# Designing a minibinder against Priestia 3-isopropylmalate dehydratase

A tyrosine sits amid a patch of β-strands on 3-isopropylmalate dehydratase from Priestia, with a phenylalanine and a histidine nearby. This patch is the site for an 87-residue helical minibinder.

Target sequence, possibly one domain of the enzyme: MSGAISIISIIPYTYVERKIKRTQKVTIQHSKDMCLYTDNIQTENDCFHINSIFDISYKCVSKESGFLYLHTNQGMFAYTIHTDPAAFIAAYKDIKKKG

Starting binder: NKLSDEEIELLIEMAGFNGRYGAEEVEEEIKDMNDKEKIEFFIKEAKYQIDYFKEKIKKNGSKYSKERLKKYEKALKKSEKLLKELN

Predicted starting complex, target first:
């Protein structure tokens, strides 16, 4: 086993895709992973260097969902999540303290 | 006294959900809500963002944070007006 990079924390988020199938608009909901590594956060479509992220915050939307916000030098990115983000945010803050 | 699609699009834009950064996810989240519930969703979002940027301004009064605060205060005002207009 050679030098694999380990995921420090992981949180699933919902990604919504809209397509036209047979002349109808169809909404397809995907579950994707947000992965925290020592030097970045990786999503399906973006890689955020840890130094480009100023803060991560969370707002409850319902009893079952909320928005996780990445506040970055490129603006705010919002992700719908359905799990408790406390461990993910804590892991992020631990990395930022050391770096 | 029903929310139009254009009003919903405006509320999503004012809340900062543009393109793939949450707009479609917000539409999915609110799809089964009635008009009052949709407006209340956006009021909650605006209040969250107002509180967040007020706290950031206390620590660091950046121009960016002050501009974002003003945008969300406008979003709250719009949403509250729409709520009052529902009967």
């Amino acid at each position: 086993m050679s030098g694999a990079i380990s995921i420090i924390s992981i949180i699933p988020y919902t990604y919504v895709e809209r397509k036209i199938k047979r002349t109808q608009k169809v909404t397809i909901q995907h579950s994707k992973d947000m992965c925290l590594y020592t030097d970045n956060i990786q999503t399906e479509n973006d890689c955020f260097h840890i130094n480009s992220i100023f803060d991560i915050s969370y707002k409850c939307v319902s009893k079952e969902s909320g928005f996780l916000y990445l506040h970055t030098n490129q603006g705010m990115f919002a992700y719908t999540i359905h799990t408790d983000p406390a461990a993910f945010i804590a892991a992020y803050k631990d990395i930022k303290k050391k770096g | 006294n029903k929310l139009s699609d254009e009003e919903i699009e405006l509320l999503i834009e004012m809340a900062g959900f543009n393109g793939r950064y949450g707009a479609e996810e917000v539409e999915e989240e609110i799809k089964d809500m009635n008009d009052k519930e949709k407006i209340e969703f956006f009021i909650k979002e605006a209040k969250y963002q107002i509180d967040y940027f007020k706290e950031k301004i206390k620590k660091n009064g950046s121009k960016y944070s002050k501009e974002r605060l003003k945008k969300y205060e406008k979003a709250l005002k719009k949403s509250e007006k729409l709520l009052k207009e529902l009967n």

Structures and outcomes alike are computed, with each change's effect inferred from a model of the complex and never measured.

The central tyrosine is target Y69. The starting binder covers its surroundings with helices 2 and 3 and the loop preceding helix 2. Every change is in the binder, and each step is compared with the reference, the best design so far.

## 1. N18K, E45M and R68H

Binder E45, in helix 3, forms a salt bridge with target K59 and a hydrogen bond with target Y69. Loop residue N18 has no steady contact, and R68, in helix 4, only grazes target M76.

Together the changes improve predicted binding, and all three enter the reference. M45 lies against target K59, V61 and F67, while K18 and H68 remain peripheral. Covering this hydrophobic surface may be worth more than the salt bridge, though no change is isolated.

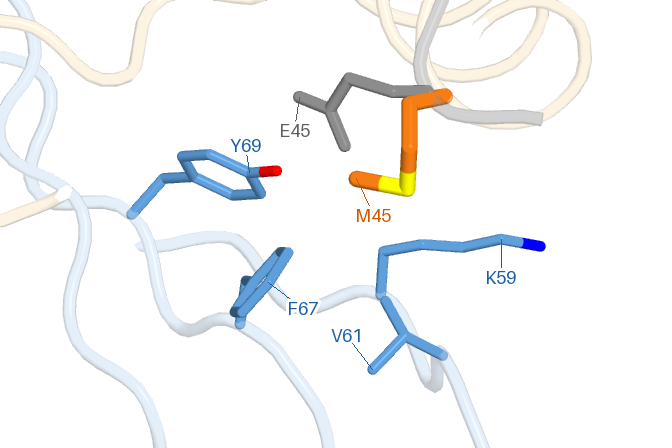
E45M beside target K59, V61, F67 and Y69, with the old side chain gray, the new one orange and target residues blue. Throughout, dashed lines are the polar contacts of just the one model drawn; the text goes by what most predictions agree on, which may be fewer bonds.

## 2. Y21E

Binder Y21, in the loop, rests on target Y15 and Y79.

For predicted binding, Y21E is detrimental, and tyrosine stays. E21 reaches only target Y15, probably because a smaller, charged side chain is a poor substitute for a ring among aromatics.

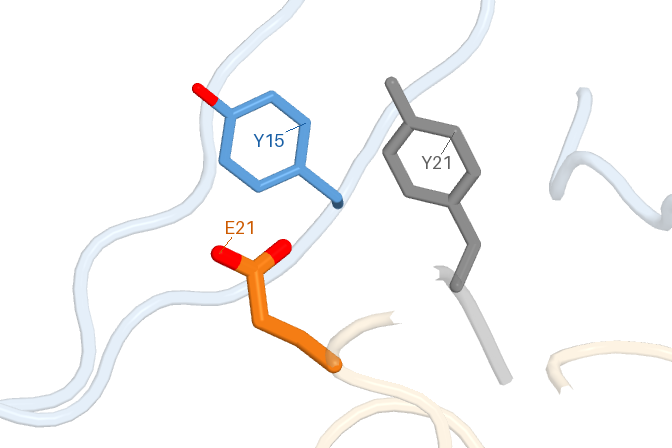
Y21E near target Y15, with the old binder laid onto the new pose.

## 3. E24R, Q49P and Y52W

Binder E24, in helix 2, touches target V16. In helix 3, Q49 hydrogen-bonds to target Y69 and touches M76, while Y52 bonds to target D55 and H71 and touches S57.

The variant is predicted to bind far less strongly than the reference and is dropped. No reliable pose emerges. Proline may disrupt the helix, and tryptophan lacks the bonding hydroxyl, but the causes cannot be separated.

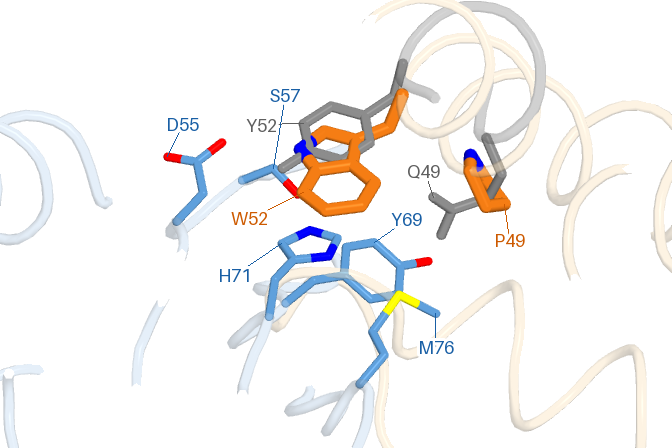
Y52W and Q49P laid onto the earlier pose, near target D55, S57, Y69, H71 and M76.

## 4. Y21Q, E25Y and K44H

Binder Y21 rests on target Y15 and Y79. E25, in helix 2, hydrogen-bonds to the backbone of target V16 and touches T80. K44, in helix 3, lies against target K59.

Against the reference, this variant loses on predicted affinity and is set aside. Q21 has no steady partner, and Y25 trades the backbone bond for packing on target F67 and T80. H44 gains a hydrogen bond to target K59, apparently too little to compensate.

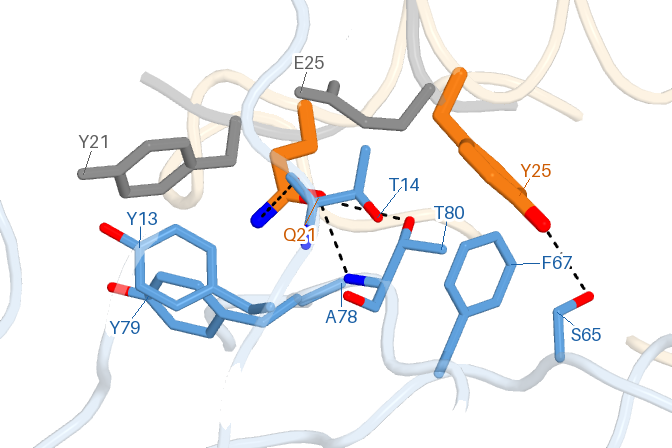
Y21Q and E25Y among target Y13, T14, S65, F67, A78, Y79 and T80.

## 5. R20V, E28D and Y52M

Binder R20, in the loop, forms a salt bridge with target D46, as E28, in helix 2, does with target R18. Y52 bonds to target D55 and H71.

Once these changes are made, the modelled interaction is severely undermined, so none is kept. The binder cannot be placed with confidence. Removing a charge, shortening an acid and losing a hydroxyl could each contribute.

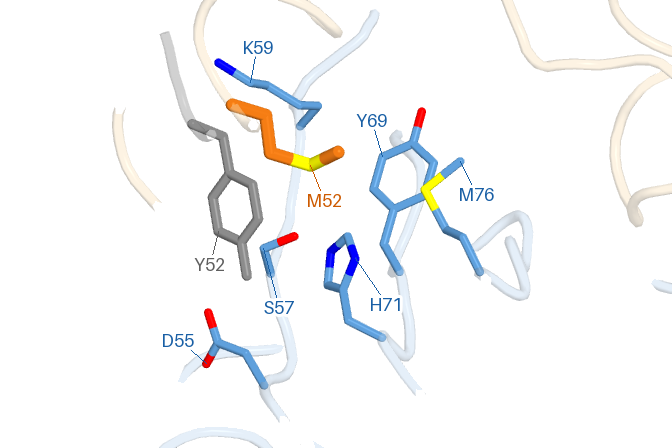
Y52M near target D55, S57, K59, Y69, H71 and M76.

## 6. G22S

Binder G22, in the loop just before helix 2, has no steady target contact.

G22S greatly weakens predicted binding, and glycine stays. The model finds no dependable pose. Contacts do not explain this, but the loop may need a backbone shape or close fit that only glycine allows.

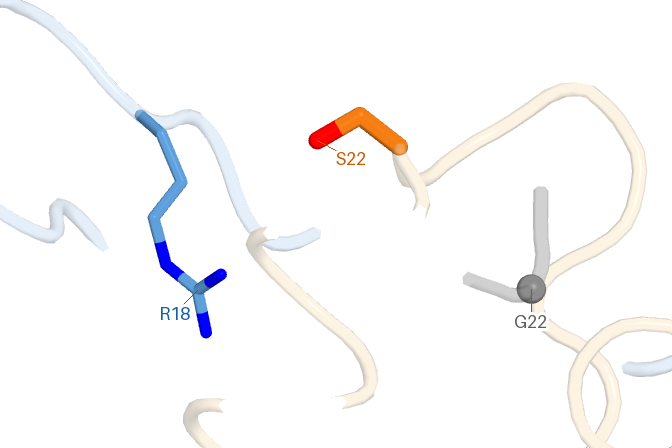
G22S laid onto the earlier pose, with target R18.

## 7. Y64L

Binder Y64, in helix 4, lies against target F54, H71 and G75 and hydrogen-bonds to H71.

For predicted binding, Y64L is highly detrimental and is discarded. L64 makes no steady contact, and binder F53 also leaves target H71. This edge of the site seems to need tyrosine's reach and hydroxyl.

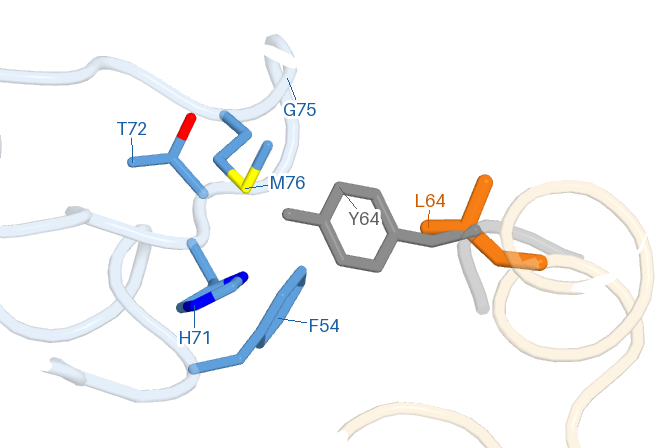
Y64L near target F54, H71, T72, G75 and M76.

## 8. E28Y

Binder E28 forms a salt bridge with target R18.

The E28Y variant seems, by prediction, to bind about as strongly as the reference, which keeps glutamate. Y28 settles against target V16, T27 and Q29 and hydrogen-bonds to Q29. In this background, those contacts plausibly offset the lost bridge.

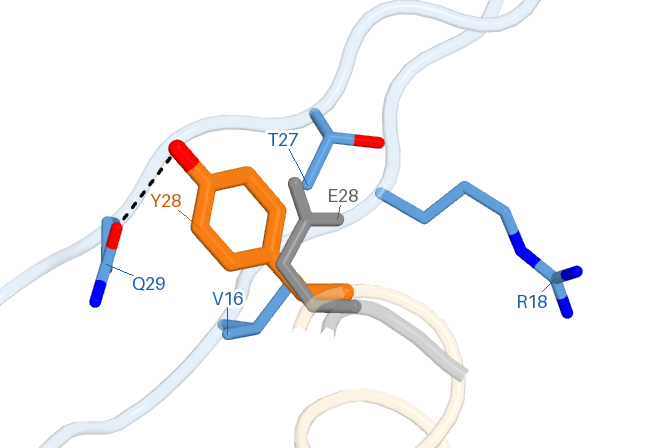
E28Y beside target V16, R18, T27 and Q29.

## 9. F41V

Binder F41, in helix 3, packs against target V61.

Against the reference, F41V loses heavily on predicted affinity and is not kept. V41 hardly reaches target V61, binder M45 loses that contact too, and binder Y52 loses its bond to target H71. The large ring probably helps seat the whole helix.

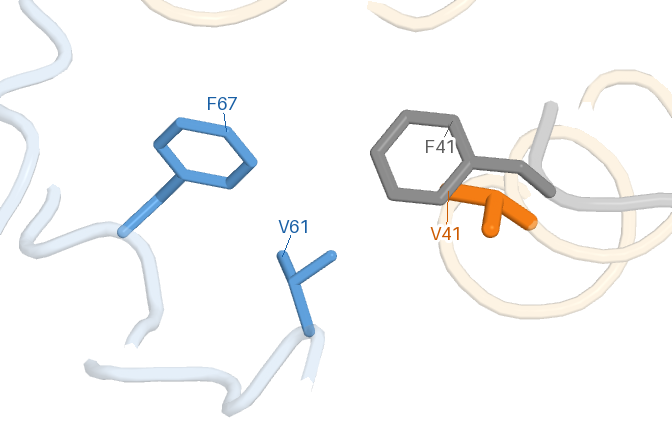
F41V beside target V61 and F67.

## 10. Y48R

Binder Y48, in helix 3, lies on target K59 and Y69 and hydrogen-bonds to S57 and the backbone of Y58.

Once Y48R is made, the predicted interaction is badly undermined, and tyrosine stays. No trustworthy pose remains. Arginine likely fails to replace the ring's packing while bringing positive charge close to target K59.

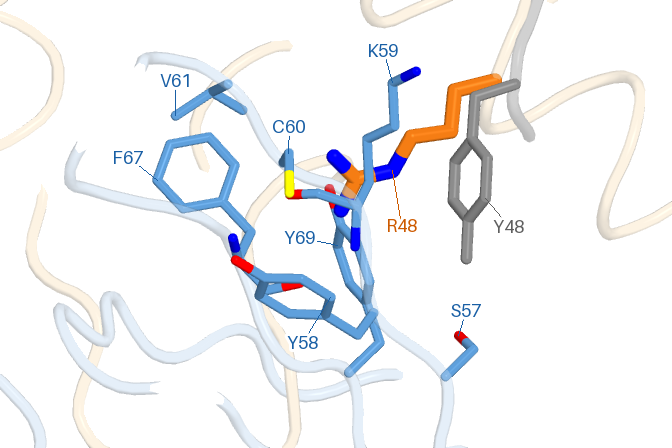
Y48R laid onto the earlier pose, near target S57, Y58, K59, V61, F67 and Y69.

## 11. E25R

Binder E25 bonds to the backbone of target V16 and packs against V16 and T80.

E25R sharply weakens predicted binding and is dropped. R25 instead touches target Y15 and bonds to the backbone of A78. Like tyrosine in step 4, it gives up the V16 bond, suggesting that this strand suits a carboxylate acceptor.

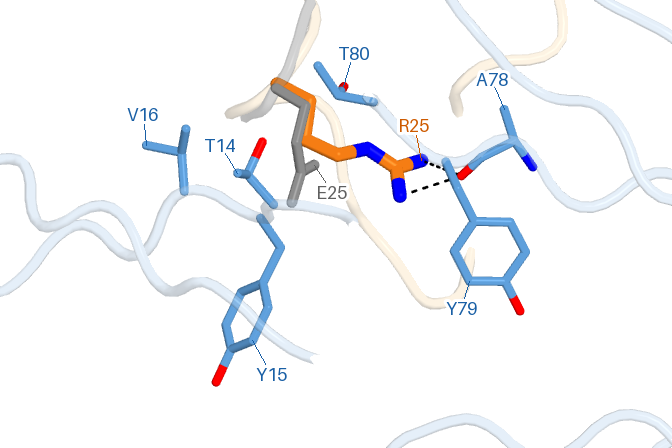
E25R among target T14, Y15, V16, A78, Y79 and T80.

## 12. Q49I

Binder Q49 hydrogen-bonds to target Y69 and touches M76.

For predicted binding, Q49I is strongly detrimental, so glutamine remains. I49 retains only the target M76 contact, and binder F53 and Y64 both lose target H71. A nonpolar side chain cannot make the bond and may also unsettle its neighbours.

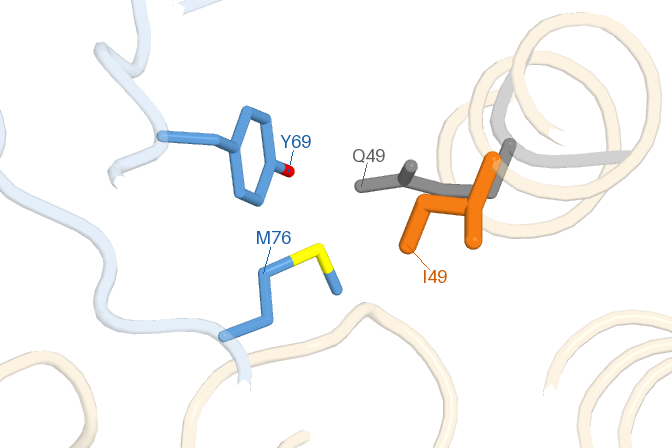
Q49I beside target Y69 and M76.

## 13. E29F

Binder E29, in helix 2, touches target V61 and hydrogen-bonds to S62 and S65.

The E29F variant is predicted to bind far more strongly than the reference and replaces it. F29 keeps only the contact with target V61, while binder Y21 gains packing on target D46 and binder E28 on target T27. A ring probably suits the valine better than a charge does, extending the hydrophobic cover from binder F41 and M45.

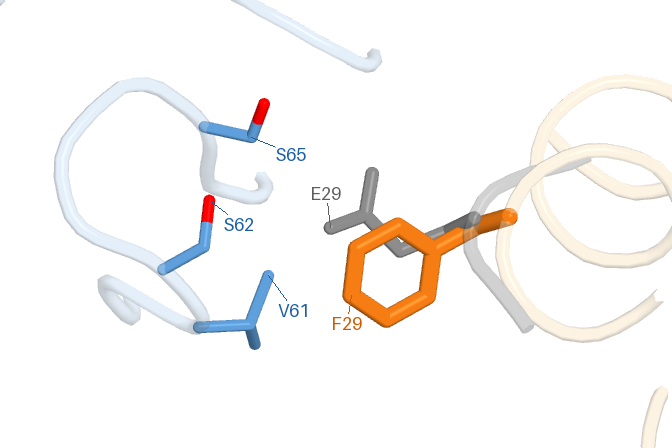
E29F beside target V61, S62 and S65.

## 14. Y21E, Q49L and Y64I

Binder Y21 now hydrogen-bonds to target D46 and rests on F77 and Y79. Q49 only brushes target Y69 and M76, and Y64 holds target F54, H71 and G75.

Against the reference, this variant loses by a wide margin on predicted affinity and is discarded. L49 packs on target Y69 and M76, but E21 and I64 lack steady contacts. Losing both tyrosines is a likely cause, consistent with steps 2 and 7.

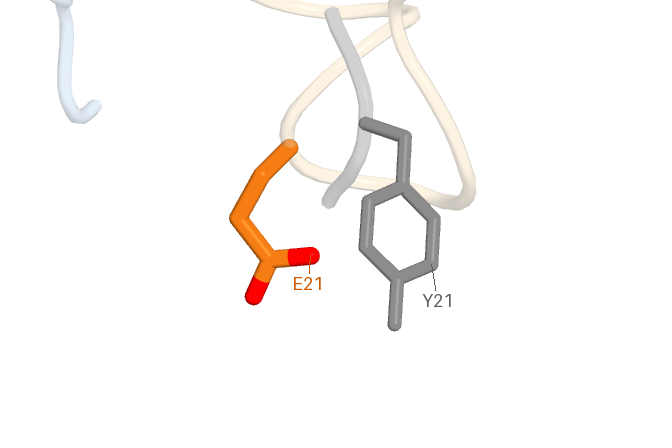
Y21E with the old binder laid onto the new pose, and no target residue close enough to draw.

## 15. Y21Q, M45F and Q49M

Binder Y21 sits against target D46, F77 and Y79, M45 covers target K59, V61 and F67, and Q49 grazes target Y69 and M76.

With these changes, the computed interaction is greatly undermined, and the reference stands. F45 keeps methionine's partners and M49 packs on target Y69 and M76, but Q21 disengages. The missing loop tyrosine is a plausible cause, leaving F45 itself unjudged.

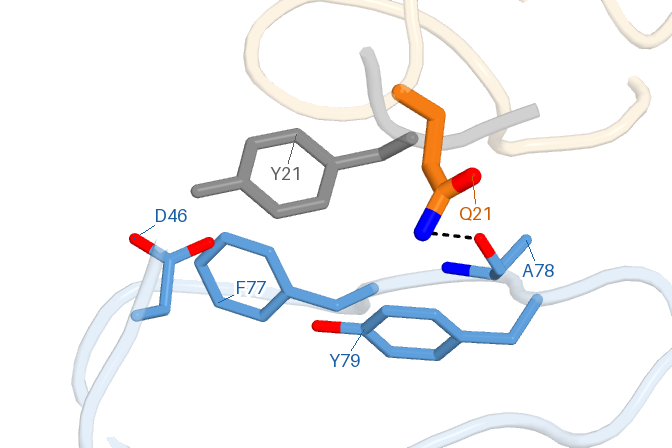
Y21Q near target D46, F77, A78 and Y79.

## 16. F17Y, G22S and Q49L

Binder F17, in the loop, nests against target F67, Y69 and A78. G22 just reaches target A78, and Q49 brushes target Y69 and M76.

The combination greatly weakens predicted binding and is dropped. Y17 has no steady contact, S22 skims target A78 and Y79, and L49 packs on target M76. Binder Y21 loses target D46 and F77, suggesting a displaced loop.

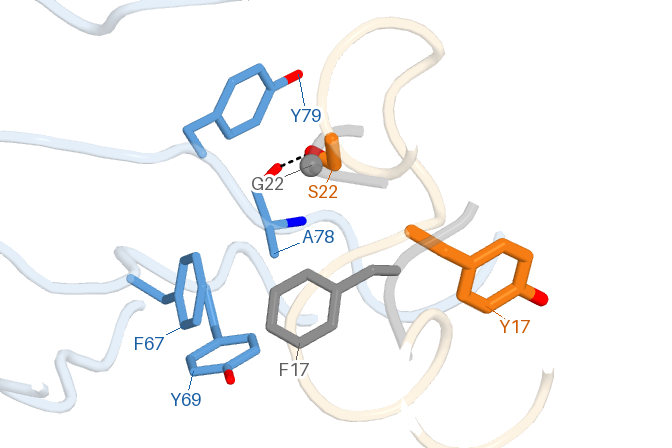
F17Y and G22S near target F67, Y69, A78 and Y79.

## 17. Y21E, E25A and F53M

Binder Y21 bonds to target D46. E25 bonds to the backbone of target V16 and touches T14, Y15 and T80. F53, in helix 3, rests on target H71.

For predicted binding, the set is very detrimental and is not kept. E21 bonds to target Y13 and N45 but approaches the like-charged D46. A25 barely reaches the target, and M53 has no steady contact. Repulsion and lost packing could both matter.

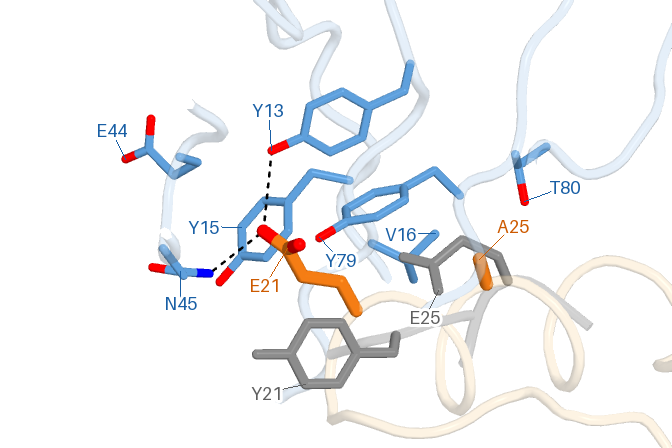
Y21E and E25A among target Y13, Y15, V16, E44, N45, Y79 and T80.

## 18. F17Y

Binder F17 packs against target F67, Y69 and A78.

The F17Y variant is expected to bind far less strongly than the reference, which keeps phenylalanine. Y17 loses all steady contact, and binder V26 leaves target F67. An added hydroxyl alone thus suffices for a large loss, probably because this hydrophobic hollow cannot accommodate it.

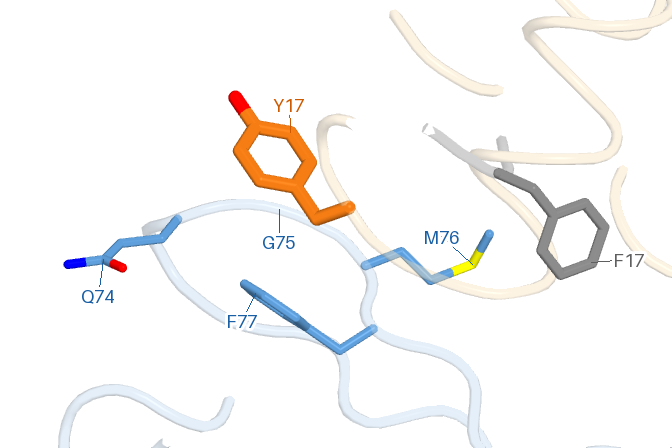
F17Y near target Q74, G75, M76 and F77, with the old binder laid onto the new pose.

## 19. E28Y

Binder E28 now packs on target V16 and T27 and hydrogen-bonds to T27, besides its salt bridge with R18.

Against this reference, E28Y loses heavily on predicted affinity, and glutamate stays. Y28 makes the same contacts as in step 8, and binder Y21 loses target F77. Glutamate is more engaged alongside binder F29, which may explain why a previously neutral change is now costly.

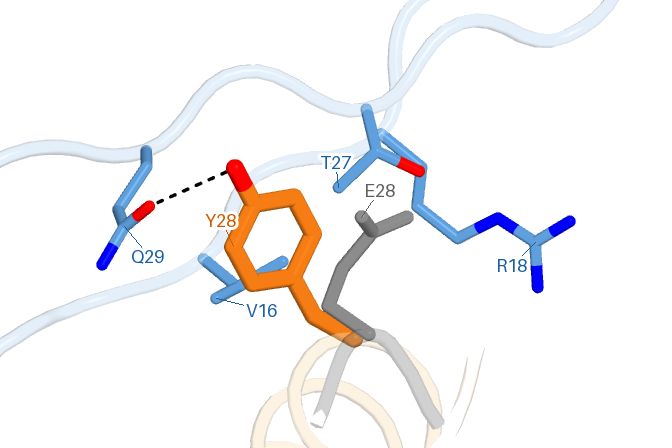
E28Y beside target V16, R18, T27 and Q29.

## The resulting design

The best design comes from step 13 and carries N18K, E29F, E45M and R68H. Its modelled interface is confident, and its predicted binding is far better than the start's.

Final binder: NKLSDEEIELLIEMAGFKGRYGAEEVEEFIKDMNDKEKIEFFIKMAKYQIDYFKEKIKKNGSKYSKEHLKKYEKALKKSEKLLKELN

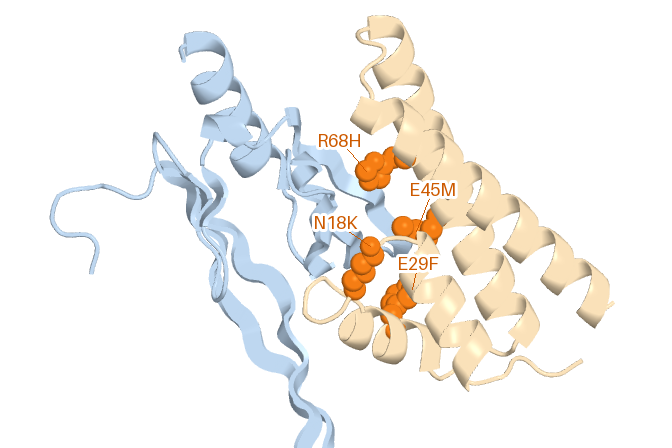
The final complex, with the target pale blue, the binder pale orange and side chains that differ from the start as orange spheres.

## What this target wants

The predictions favor hydrophobic cover over target V61 and F67, supplied by binder F17, V26, F29, F41 and M45. Single changes support phenylalanine at 17, 29 and 41, whereas the evidence for M45 comes from a combination.

They favor tyrosine where packing meets hydrogen bonding: binder Y21 at target D46, F77 and Y79, binder Y48 at target S57 and Y69, and binder Y64 at target F54 and H71. Binder Y52 plays a similar role at target D55 and H71, but is never changed alone.

Around this core, the models prefer binder E25 at the target V16 backbone and binder E28 at target R18. Binder R20 and K56 pair with target D46 and D55, though their individual worth is untested.

In the binder, the predictions argue against a hydroxyl at 17, an acid at 21, serine for G22, arginine at 25 or 48, a small side chain at 41, and aliphatic replacements for Q49 or Y64. A change that looks neutral, such as E28Y, needs rechecking whenever a neighbour changes.